Q: The target is the bacterial response regulator Rcp1, with this sequence: MREDEIKTNPRILLVEDNPAESRLIREIFKGFDPGCIIVSAKDGVEATDILLRDKDTNFDIIILDLNLPRKSGLEVLSEIKKDTPASGIPVVVLSTSDSETDIKRSYELSANCYITKPAGLDSLIDAVRGIDNFWLVLSKRMH

The starting antibody Fv, numbered sequentially along each chain, is: VH: EVQLVQSGAEVKKPGASVKVSCKASGYTFTDYEIYWVRQAPGQGLEWIGEIEPFNGSTNFNEKFKSRATLTVDTSTSTAYLELSSLRSEDTAVYYCARGFYFDYWGQGTLVTVSS VL: DIQMTQSPSSLSASVGDRVTITCKASQNVRYFVAWFQQKPGKAPKGLIRSASTLESGVPSRFSGSGSGTDFTLTISSLQPEDFATYYCQQQYNDPLTFGQGTKVEIK

Here is the predicted structure of the unmutated complex.
């Protein structure tokens, strides 16, 4: 019996305020990894409530949009990477912003990866496949 | 095969309520949202709202939010639209549809509101 | 609300013609546009999802293109069964909204 059989289902926190985008990204992940568990946060306050107030840090990755109501994705990133139990969770920024300012600031705040949402659907599927393959299949997960 | 079968035509007076059913079969009912759309005679399509059968969560076109109620009965795989305070302009064919992509539609339910 | 404006409102065409219907969104909807076909007395039928993806069972003579605000449905060689009303729909933001429809009639 292999050790990875105990914790084979990836657990993903998806932080995205647009319901259409959130639903689509969820569907694409489930297509590549049917057993994955996706917890959704619709804004930055929900995201930090989950990670910091409720201390639910059992996620293999965080997929983070920057343009969020109430608390921006950059504010979320700043708060969770400040010597907290959540600081060790890989954060992949997935945002419509292509600005060098947002990219640079995200990495300065210890984002692990920045992906600009592609304009086309097929390219978005490819991006999510890349995230799934690298972070959930190839990369060693904490659990 | 996926099917959505709706209840029969209704005739109502202004001020009344109507409840339209949509019975789903051929798939796991709780896996897909149910959307509601209407079409007045000779007119285009208008989105009313959606419901997630898994948890009962709803989302409405603001135009209908005060008068529309969406519910589900997961034991019978049936979704319901209730529209209250009916007016003559509510005369339309009401459709249910499955999922974010609207990939399967019910046959439609004509609701006629006349004095 | 995001308005979806279709052009033309109606058109007459012959079997074998190339038909193009356009849809313009009042705001950026990325690729969250669907196209539907509706015949008299019938429910709408999905043709295209996500601007360009053909729904299962839809003939390859149908195609969709566009992103952002400008979208096109093309029928490359019109068939007798294609005489219908066509609707675009944006699925990006609530309320979900449809174009007013384009009626394709036999010439």
């Amino acid at each position: 019996m292999r050790e990875d059989e105990i914790k084979t289902n990836p657990r993903i926190l998806l932080v995205e305020d647009n319901p259409a985008e959130s639903r689509l990204i969820r569907e694409i992940f489930k297509g590549f990894d049917p057993g994955c568990i996706i917890v959704s946060a619709k804004d930055g306050v929900e995201a930090t409530d989950i990670l910091l107030r409720d201390k639910d840090t059992n996620f293999d990755i965080i997929i983070l949009d920057l343009n969020l109501p109430r608390k921006s994705g950059l504010e979320v990133l700043s708060e969770i990477k400040k010597d907290t139990p959540a600081s060790g969770i890989p954060v992949v920024v997935l945002s419509t912003s292509d600005s060098e300012t947002d990219i640079k600031r995200s990495y300065e705040l210890s984002a692990n990866c920045y992906i600009t949402k592609p304009a086309g659907l097929d390219s978005l599927i490819d991006a999510v496949r890349g995230i799934d393959n690298f972070w959930l299949v190839l990369s060693k997960r904490m659990h | 095969e996926v099917q959505l079968v709706q209840s029969g035509a209704e005739v109502k007076k202004p001020g009344a309520s109507v409840k339209v059913s949509c019975k789903a079969s051929g798939y796991t009912f709780t896996d897909y949202e149910i959307y509601w759309v209407r079409q007045a005679p000779g007119q285009g399509l208008e989105w009313i709202g959606e419901i997630e059968p898994f948890n009962g969560s709803t989302n409405f076109n603001e135009k209908f939010k005060s008068r529309a109620t969406l519910t589900v009965d997961t034991s019978t795989s049936t979704a319901y639209l209730e529209l209250s305070s009916l007016r003559s302009e509510d005369t339309a064919v009401y459709y249910c549809a499955r999922g974010f992509y609207f990939d399967y539609w019910g046959q439609g339910t004509l609701v006629t509101v006349s004095s | 609300d995001i308005q979806m404006t279709q052009s033309p409102s109606s058109l007459s065409a012959s079997v074998g013609d190339r038909v193009t219907i356009t849809c313009k969104a009042s705001q950026n909807v990325r690729y969250f546009v669907a196209w539907f076909q509706q015949k008299p007395g019938k429910a709408p039928k999905g043709l295209i999802r996500s601007a360009s993806t053909l729904e299962s069972g839809v003939p390859s003579r149908f195609s969709g293109s566009g992103s952002g605000t400008d979208f096109t449905l093309t029928i490359s060689s019109l068939q007798p069964e294609d005489f219908a009303t066509y609707y675009c729909q944006q699925q990006y933001n609530d309320p979900l909204t449809f174009g007013q429809g384009t009626k394709v009639e036999i010439k």

A: Every structure and binding outcome here is computed, and none has been measured.

Q: The first candidate is VL Y31H + VL T53Y. Would you agree that it binds better than the starting design?

A: No, it is predicted to bind worse, so the start stands. In CDR-L1, VL Y31 lies against target L24, A119, G120 and L121. Histidine keeps A119 and L121 and hydrogen-bonds to the A119 backbone, but loses the other two. In CDR-L2, VL Y53 improves on threonine's faint contact, meeting target L121 and hydrogen-bonding to D122. The new bonds may not repay the lost packing.

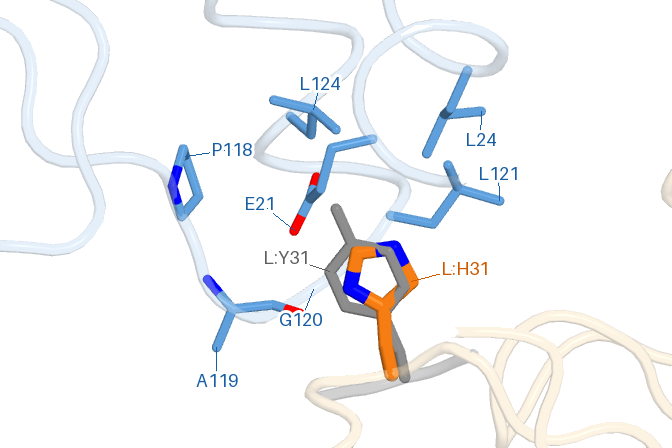
VL Y31H near target L24 and A119 to L121, with the old side chain gray, the new one orange and target residues blue. Throughout, dashed lines are the polar contacts of just the one model drawn; the text follows the consensus of the predictions, so the two can differ.

Q: Does VL S50R + VL Y92H impair binding?

A: Yes, predicted binding is severely impaired, and the pair is dropped. VL S50 only grazes target L121, while VL Y92 in CDR-L3 rests on target N18 and E21, its backbone hydrogen-bonding to N18. The variant has no reliable pose, so contacts cannot show which edit is responsible.

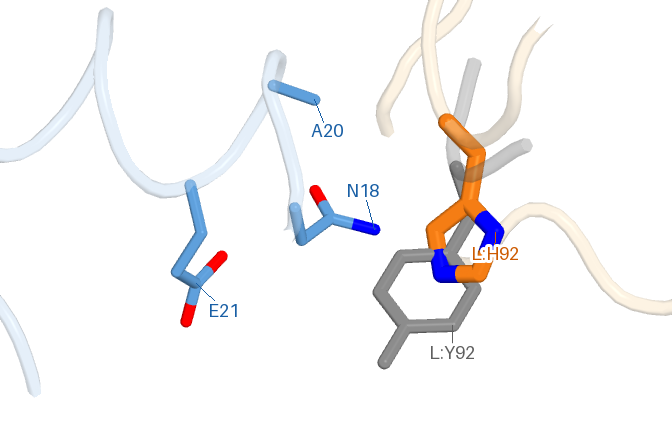
VL Y92H with target N18, A20 and E21.

Q: Would VL Y31R be worth keeping?

A: No, predicted binding declines steeply. The complex cannot be modelled with confidence, but a flexible, charged arginine is plausibly a poor substitute for a ring lying on target L24 and L121.

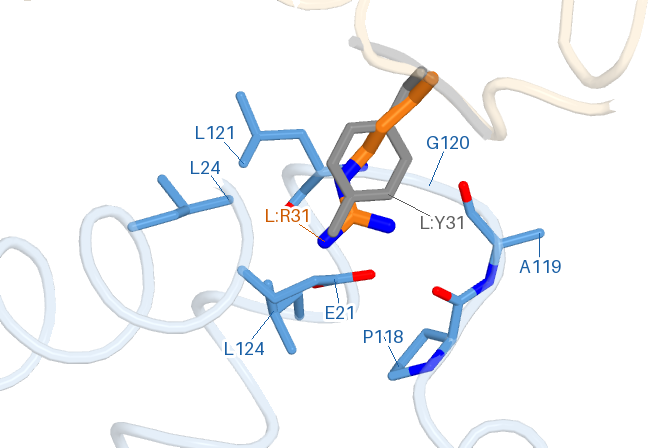
VL Y31R laid onto the earlier design's pose, near target L24 and A119 to L121.

Q: After VL S50F, does the Fv bind more or less tightly?

A: More tightly, according to the prediction, and this becomes the best design so far. Where serine hardly reaches target L121, phenylalanine presses against both L24 and L121. The ring probably buries more of this hydrophobic patch, which VL Y31 also uses.

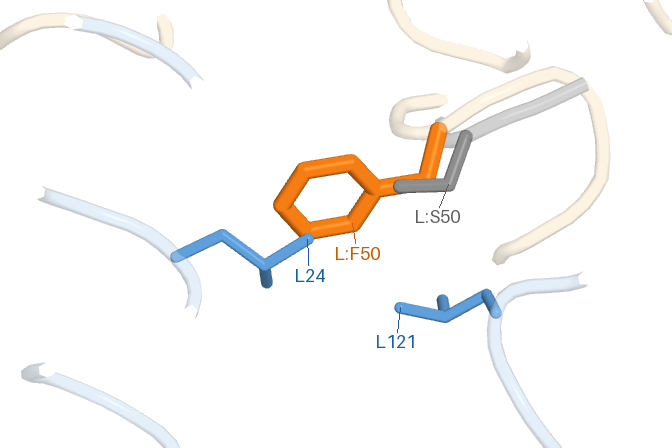
VL S50F beside target L24 and L121.

Q: How does VH F100Y alter recognition of the target?

A: Predicted recognition is about the same, so the edit is not adopted. VH F100 in CDR-H3 sits against target A20 and R23. Tyrosine keeps only the R23 contact, and its hydroxyl finds no partner. Either ring seems adequate here.

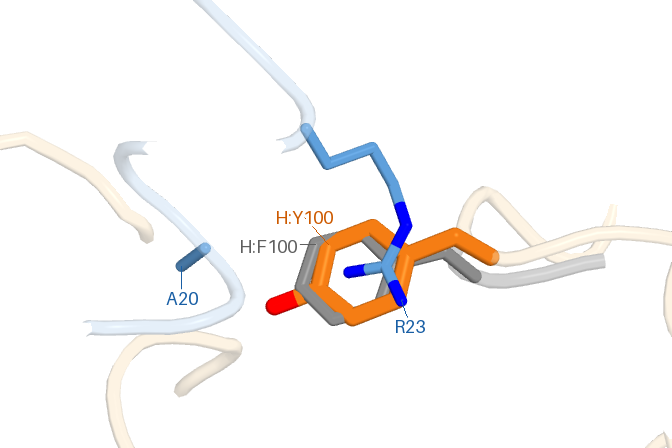
VH F100Y beside target A20 and R23.

Q: Should VL R30N + VL F32N be considered a gain in binding?

A: No, it is a large predicted loss, and both edits are discarded. In CDR-L1, VL R30 forms a salt bridge with target E21, and VL F32 covers A20, E21 and L24 on the same helix. Neither asparagine holds a stable contact. The pose shifts, with VH E33 trading target R23 for R26 and VH Y101 losing its hydrogen bond to target E27. Removing a charge pair and a hydrophobic surface together likely loosens the loop's grip.

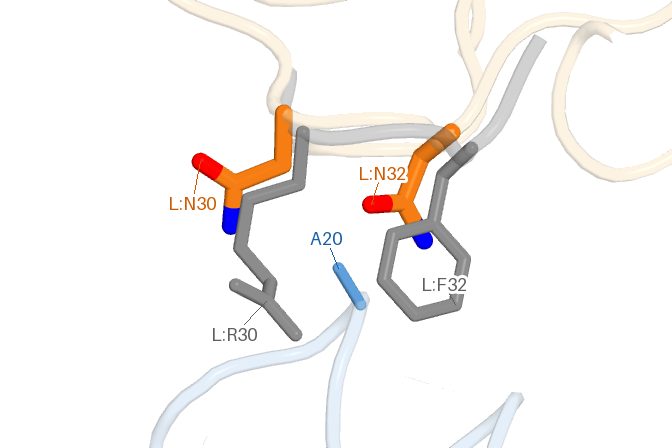
VL R30N + VL F32N near target A20, with the old binder laid onto the new pose.

Q: Suppose I claim that VL F32L + VL F50L beats the best design so far. Do you agree?

A: I disagree; it is expected to bind worse, so both phenylalanines stay. VL L32 merely brushes target A20 and L24, and VL L50 keeps target L121 but loses L24. The Fv also shifts, bringing VH E33 near the like-charged target E27. Leucine preserves hydrophobicity, but may lack the breadth and reach to cover this surface.

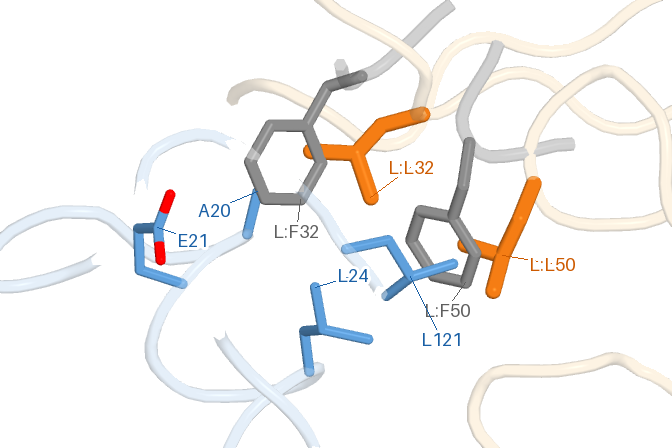
VL F32L + VL F50L with target A20, E21, L24 and L121.

Q: Is binding harmed by VL R30N + VL F32V?

A: Yes, badly in the prediction, and the pair is rejected. No trustworthy pose emerges. Asparagine cannot reproduce the salt bridge to target E21, and valine offers much less surface for target A20 and L24, though neither effect is isolated.

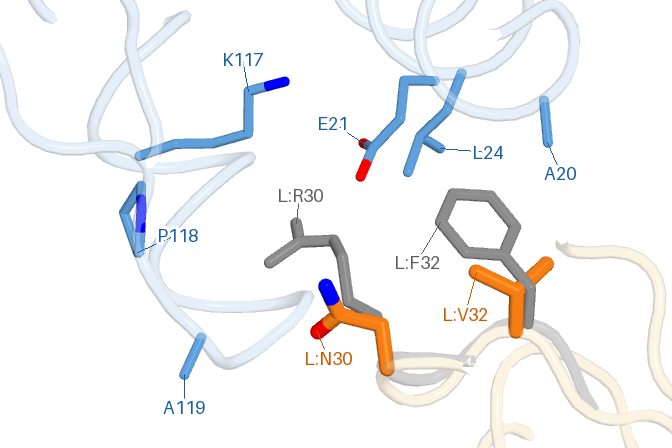
VL R30N + VL F32V laid onto the earlier design's pose, near target A20, E21 and L24.

Q: Would VL Y31H alone be worth adopting, now that VL F50 is present?

A: No, predicted binding falls sharply. Histidine makes no lasting contact, giving up tyrosine's hold on target L24 and A119 to L121, and the pose moves. This isolates the edit, and suggests that a smaller, more polar ring suits the patch poorly.

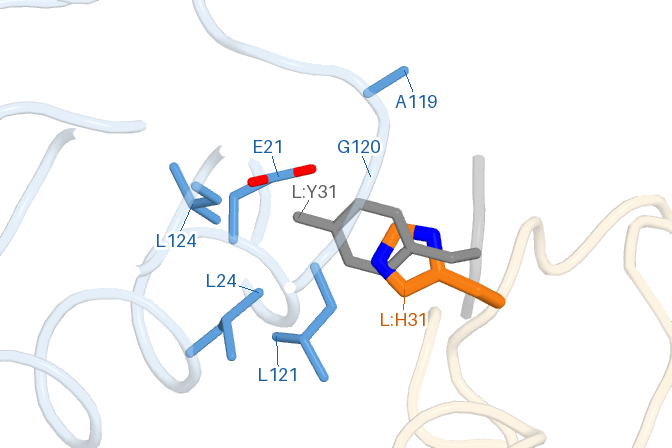
VL Y31H with target L24 and A119 to L121.

Q: With VL F32Y + VL Q91L, is binding stronger or weaker?

A: Apparently neither; predicted binding is about level, and the pair is not kept. VL Y32 still covers target A20 and L24, and now hydrogen-bonds to E21. In CDR-L3, VL L91 stays peripheral like the glutamine, skimming target A20 and R23. The pose shifts here too, so movement alone need not be costly. Keeping a ring at VL 32 may be what preserves the fit.

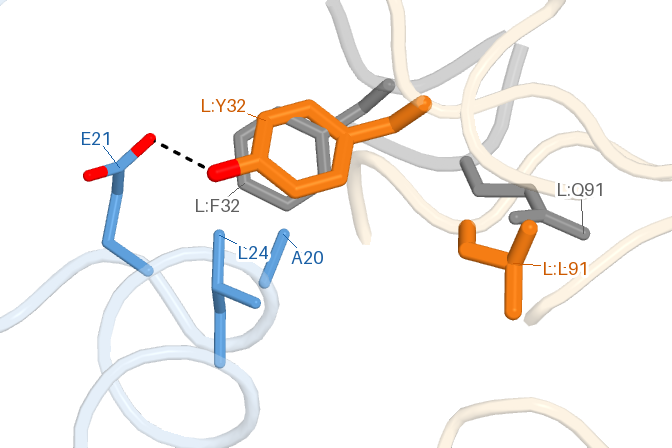
VL F32Y + VL Q91L near target A20, E21 and L24.

Q: What does VH Y32L + VL Y92W do to recognition?

A: Predicted recognition improves, making this the best design so far. In CDR-H1, VH Y32 has no stable contact, whereas leucine leans on target K30. VL W92 rests on target N18 and A20, without tyrosine's E21 contact or the backbone hydrogen bond. In the shifted pose, VH D31 gains a salt bridge to target K30, and VH E33 switches from target R23 to R26. A longer grip along the helix may explain the gain, but neither edit can be credited alone.

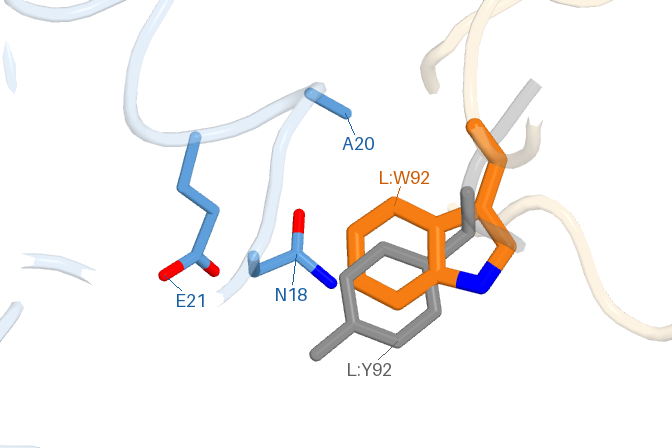
VL Y92W with target N18, A20 and E21.

Q: Does VH E50W count as a gain in binding?

A: No, it loses heavily in the prediction, so glutamate stays. VH E50 in CDR-H2 forms a salt bridge with target R23, while tryptophan finds no consistent contact. The Fv moves, and the bridges to target K30 and R26 also go. VH E33 returns to target R23, but that apparently cannot compensate for replacing an acid with a bulky neutral ring.

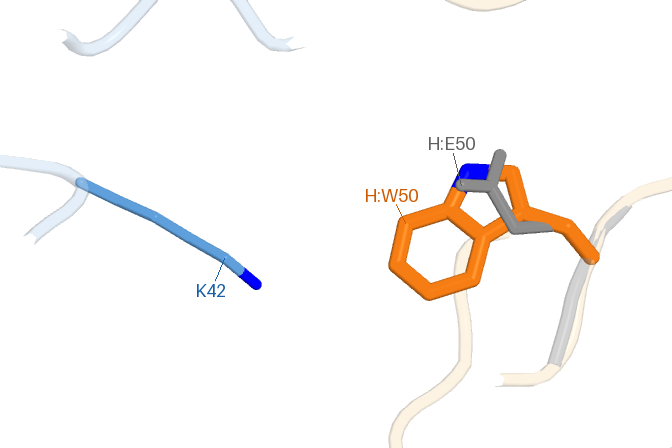
VH E50W near target K42, with the old binder laid onto the new pose.

Q: My claim is that VH D31N + VL Y31H is a better binder. Agree or disagree?

A: Disagree; it is modelled as weaker and is set aside. VH N31 touches target K30 and P34, but lacks aspartate's salt bridge to K30 and hydrogen bond to the G35 backbone. VL H31 again leaves the leucine patch, and neighbouring VL R30 loses its bridge to target E21. Since the histidine edit is harmful alone, the cost of VH D31N is uncertain.

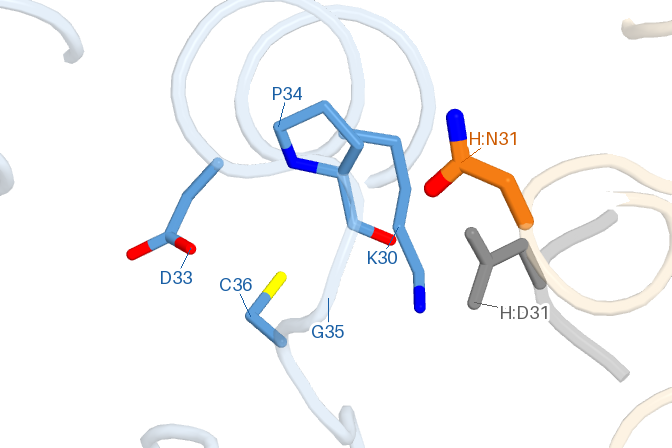
VH D31N near target K30, P34 and G35.

Q: Does VL Y31W + VL W92R weaken binding?

A: Yes, greatly, as computed, and neither edit is carried forward. It replaces the rings lying on target L24, G120 and L121 and on target N18 and A20. With no dependable pose, the contacts offer no explanation, and tryptophan at VL 31 cannot be judged separately.

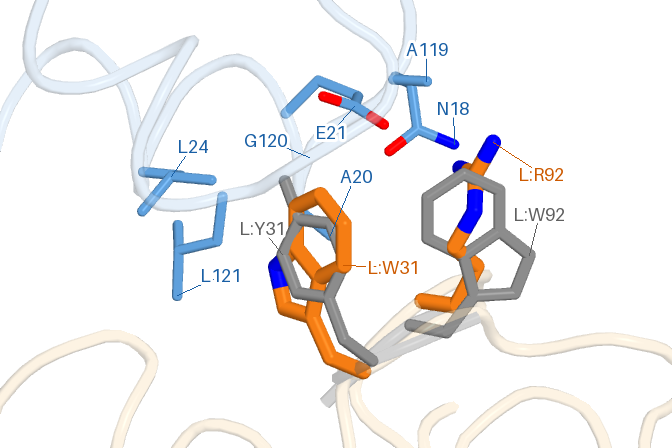
VL Y31W + VL W92R with target N18, A20, L24 and L121.

Q: Is VH E33Y + VL W92L worth keeping?

A: No, expected binding drops a long way. Tyrosine removes the like-charge encounter between VH E33 and target E27, but also the salt bridge to R26, which it only grazes. VL L92 scarcely reaches target N18 and A20, and VH F54 comes off target I37. These losses presumably outweigh new contacts such as a bridge from VL R49 to target E27.

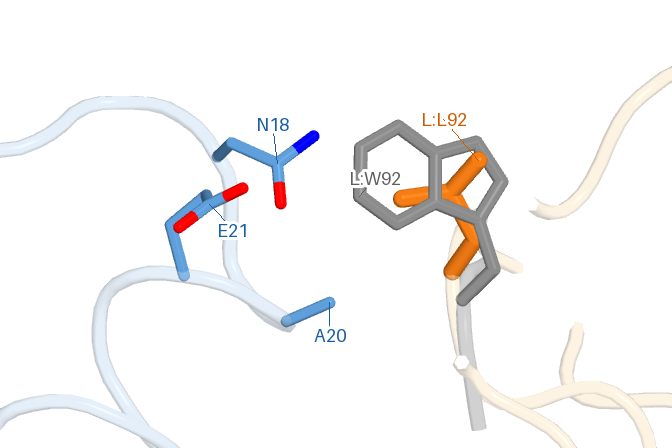
VL W92L with target N18, A20 and E21.

Q: After VH E50W + VH N59W, is the target held more or less firmly?

A: Much less firmly, by prediction, so the pair is dropped. This time VH W50 does lie against target R23, while VH W59 loses the asparagine's slight contact with that arginine. Both VH E50W candidates fare poorly whether or not the ring touches target R23, which suggests that packing cannot stand in for the charge.

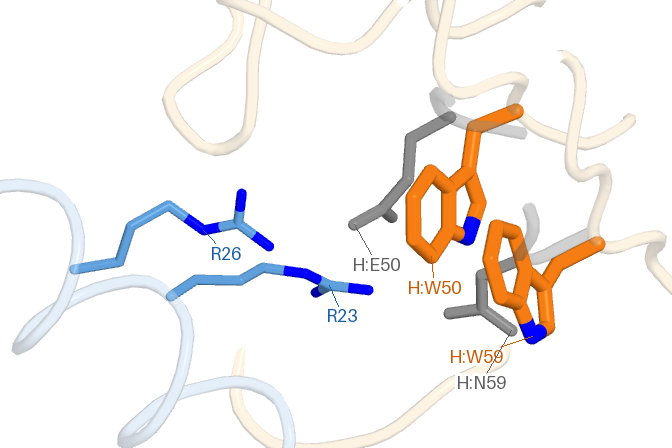
VH E50W + VH N59W near target R23 and R26.

Q: How does VH S57K + VH Y101K change recognition?

A: It is predicted to improve, and both edits are kept. VH S57 in CDR-H2 has no stable contact, but lysine reaches target E46 for a salt bridge and hydrogen-bonds to the S40 backbone. In CDR-H3, VH K101 lies against target E27 as the tyrosine does. Framework residue VL R49 gains a bridge to target E27, and VH E33 no longer crowds that acid, although VH E52 loses a bridge to target R26. Better charge matching is a likely reason, but the two lysines are not separated.

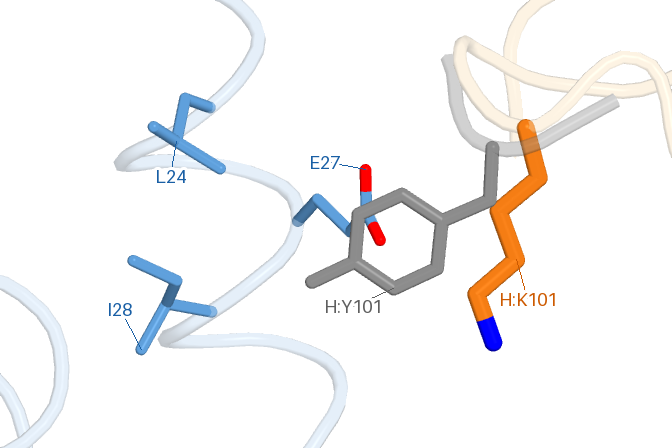
VH Y101K beside target L24, E27 and I28.

Q: Which design is best overall?

A: The one combining VH Y32L + VH S57K + VH Y101K + VL S50F + VL Y92W. It is predicted to bind far better than the start, with a confidently modelled interface.

Its sequence is: VH: EVQLVQSGAEVKKPGASVKVSCKASGYTFTDLEIYWVRQAPGQGLEWIGEIEPFNGKTNFNEKFKSRATLTVDTSTSTAYLELSSLRSEDTAVYYCARGFKFDYWGQGTLVTVSS VL: DIQMTQSPSSLSASVGDRVTITCKASQNVRYFVAWFQQKPGKAPKGLIRFASTLESGVPSRFSGSGSGTDFTLTISSLQPEDFATYYCQQQWNDPLTFGQGTKVEIK

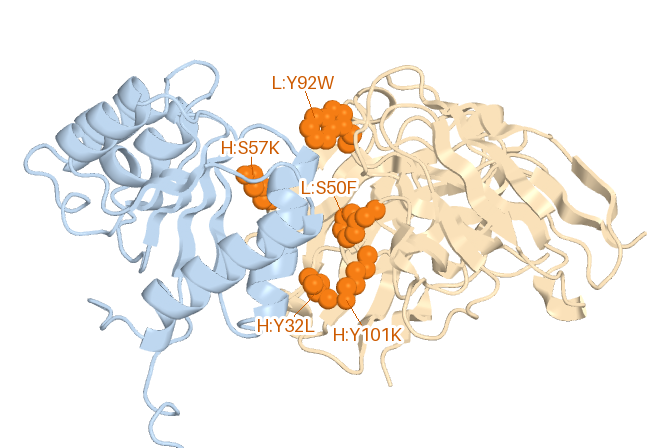
The final complex, with the target pale blue, the binder pale orange and the side chains that differ from the start as orange spheres.

Q: What does this target want from a binder?

A: The predictions favor aromatic rings over its nonpolar surface. VL Y31, F32 and F50 together cover target A20, L24, G120 and L121, and VL F50 is the only gain traced to a single edit. VL W92 covers target N18, A20 and E21, and VH F54 meets target I37. VH 100, against target R23, accepts phenylalanine or tyrosine, as VL 32 appears to.

They also favor complementary charges. Acids at VH 31, 33 and 50 pair with target K30, R26 and R23 respectively, and R23 is further held by VH Y35 and VL D94. Basic VL R30, VL R49 and VH K57 pair with target E21, E27 and E46, with VH K101 also beside E27.

They disfavor histidine or arginine at VL 31 and tryptophan in place of VH E50. On the weaker evidence of paired edits, they also disfavor giving up the rings at VL 32, 50 and 92 or the charges at VL 30 and VH 33.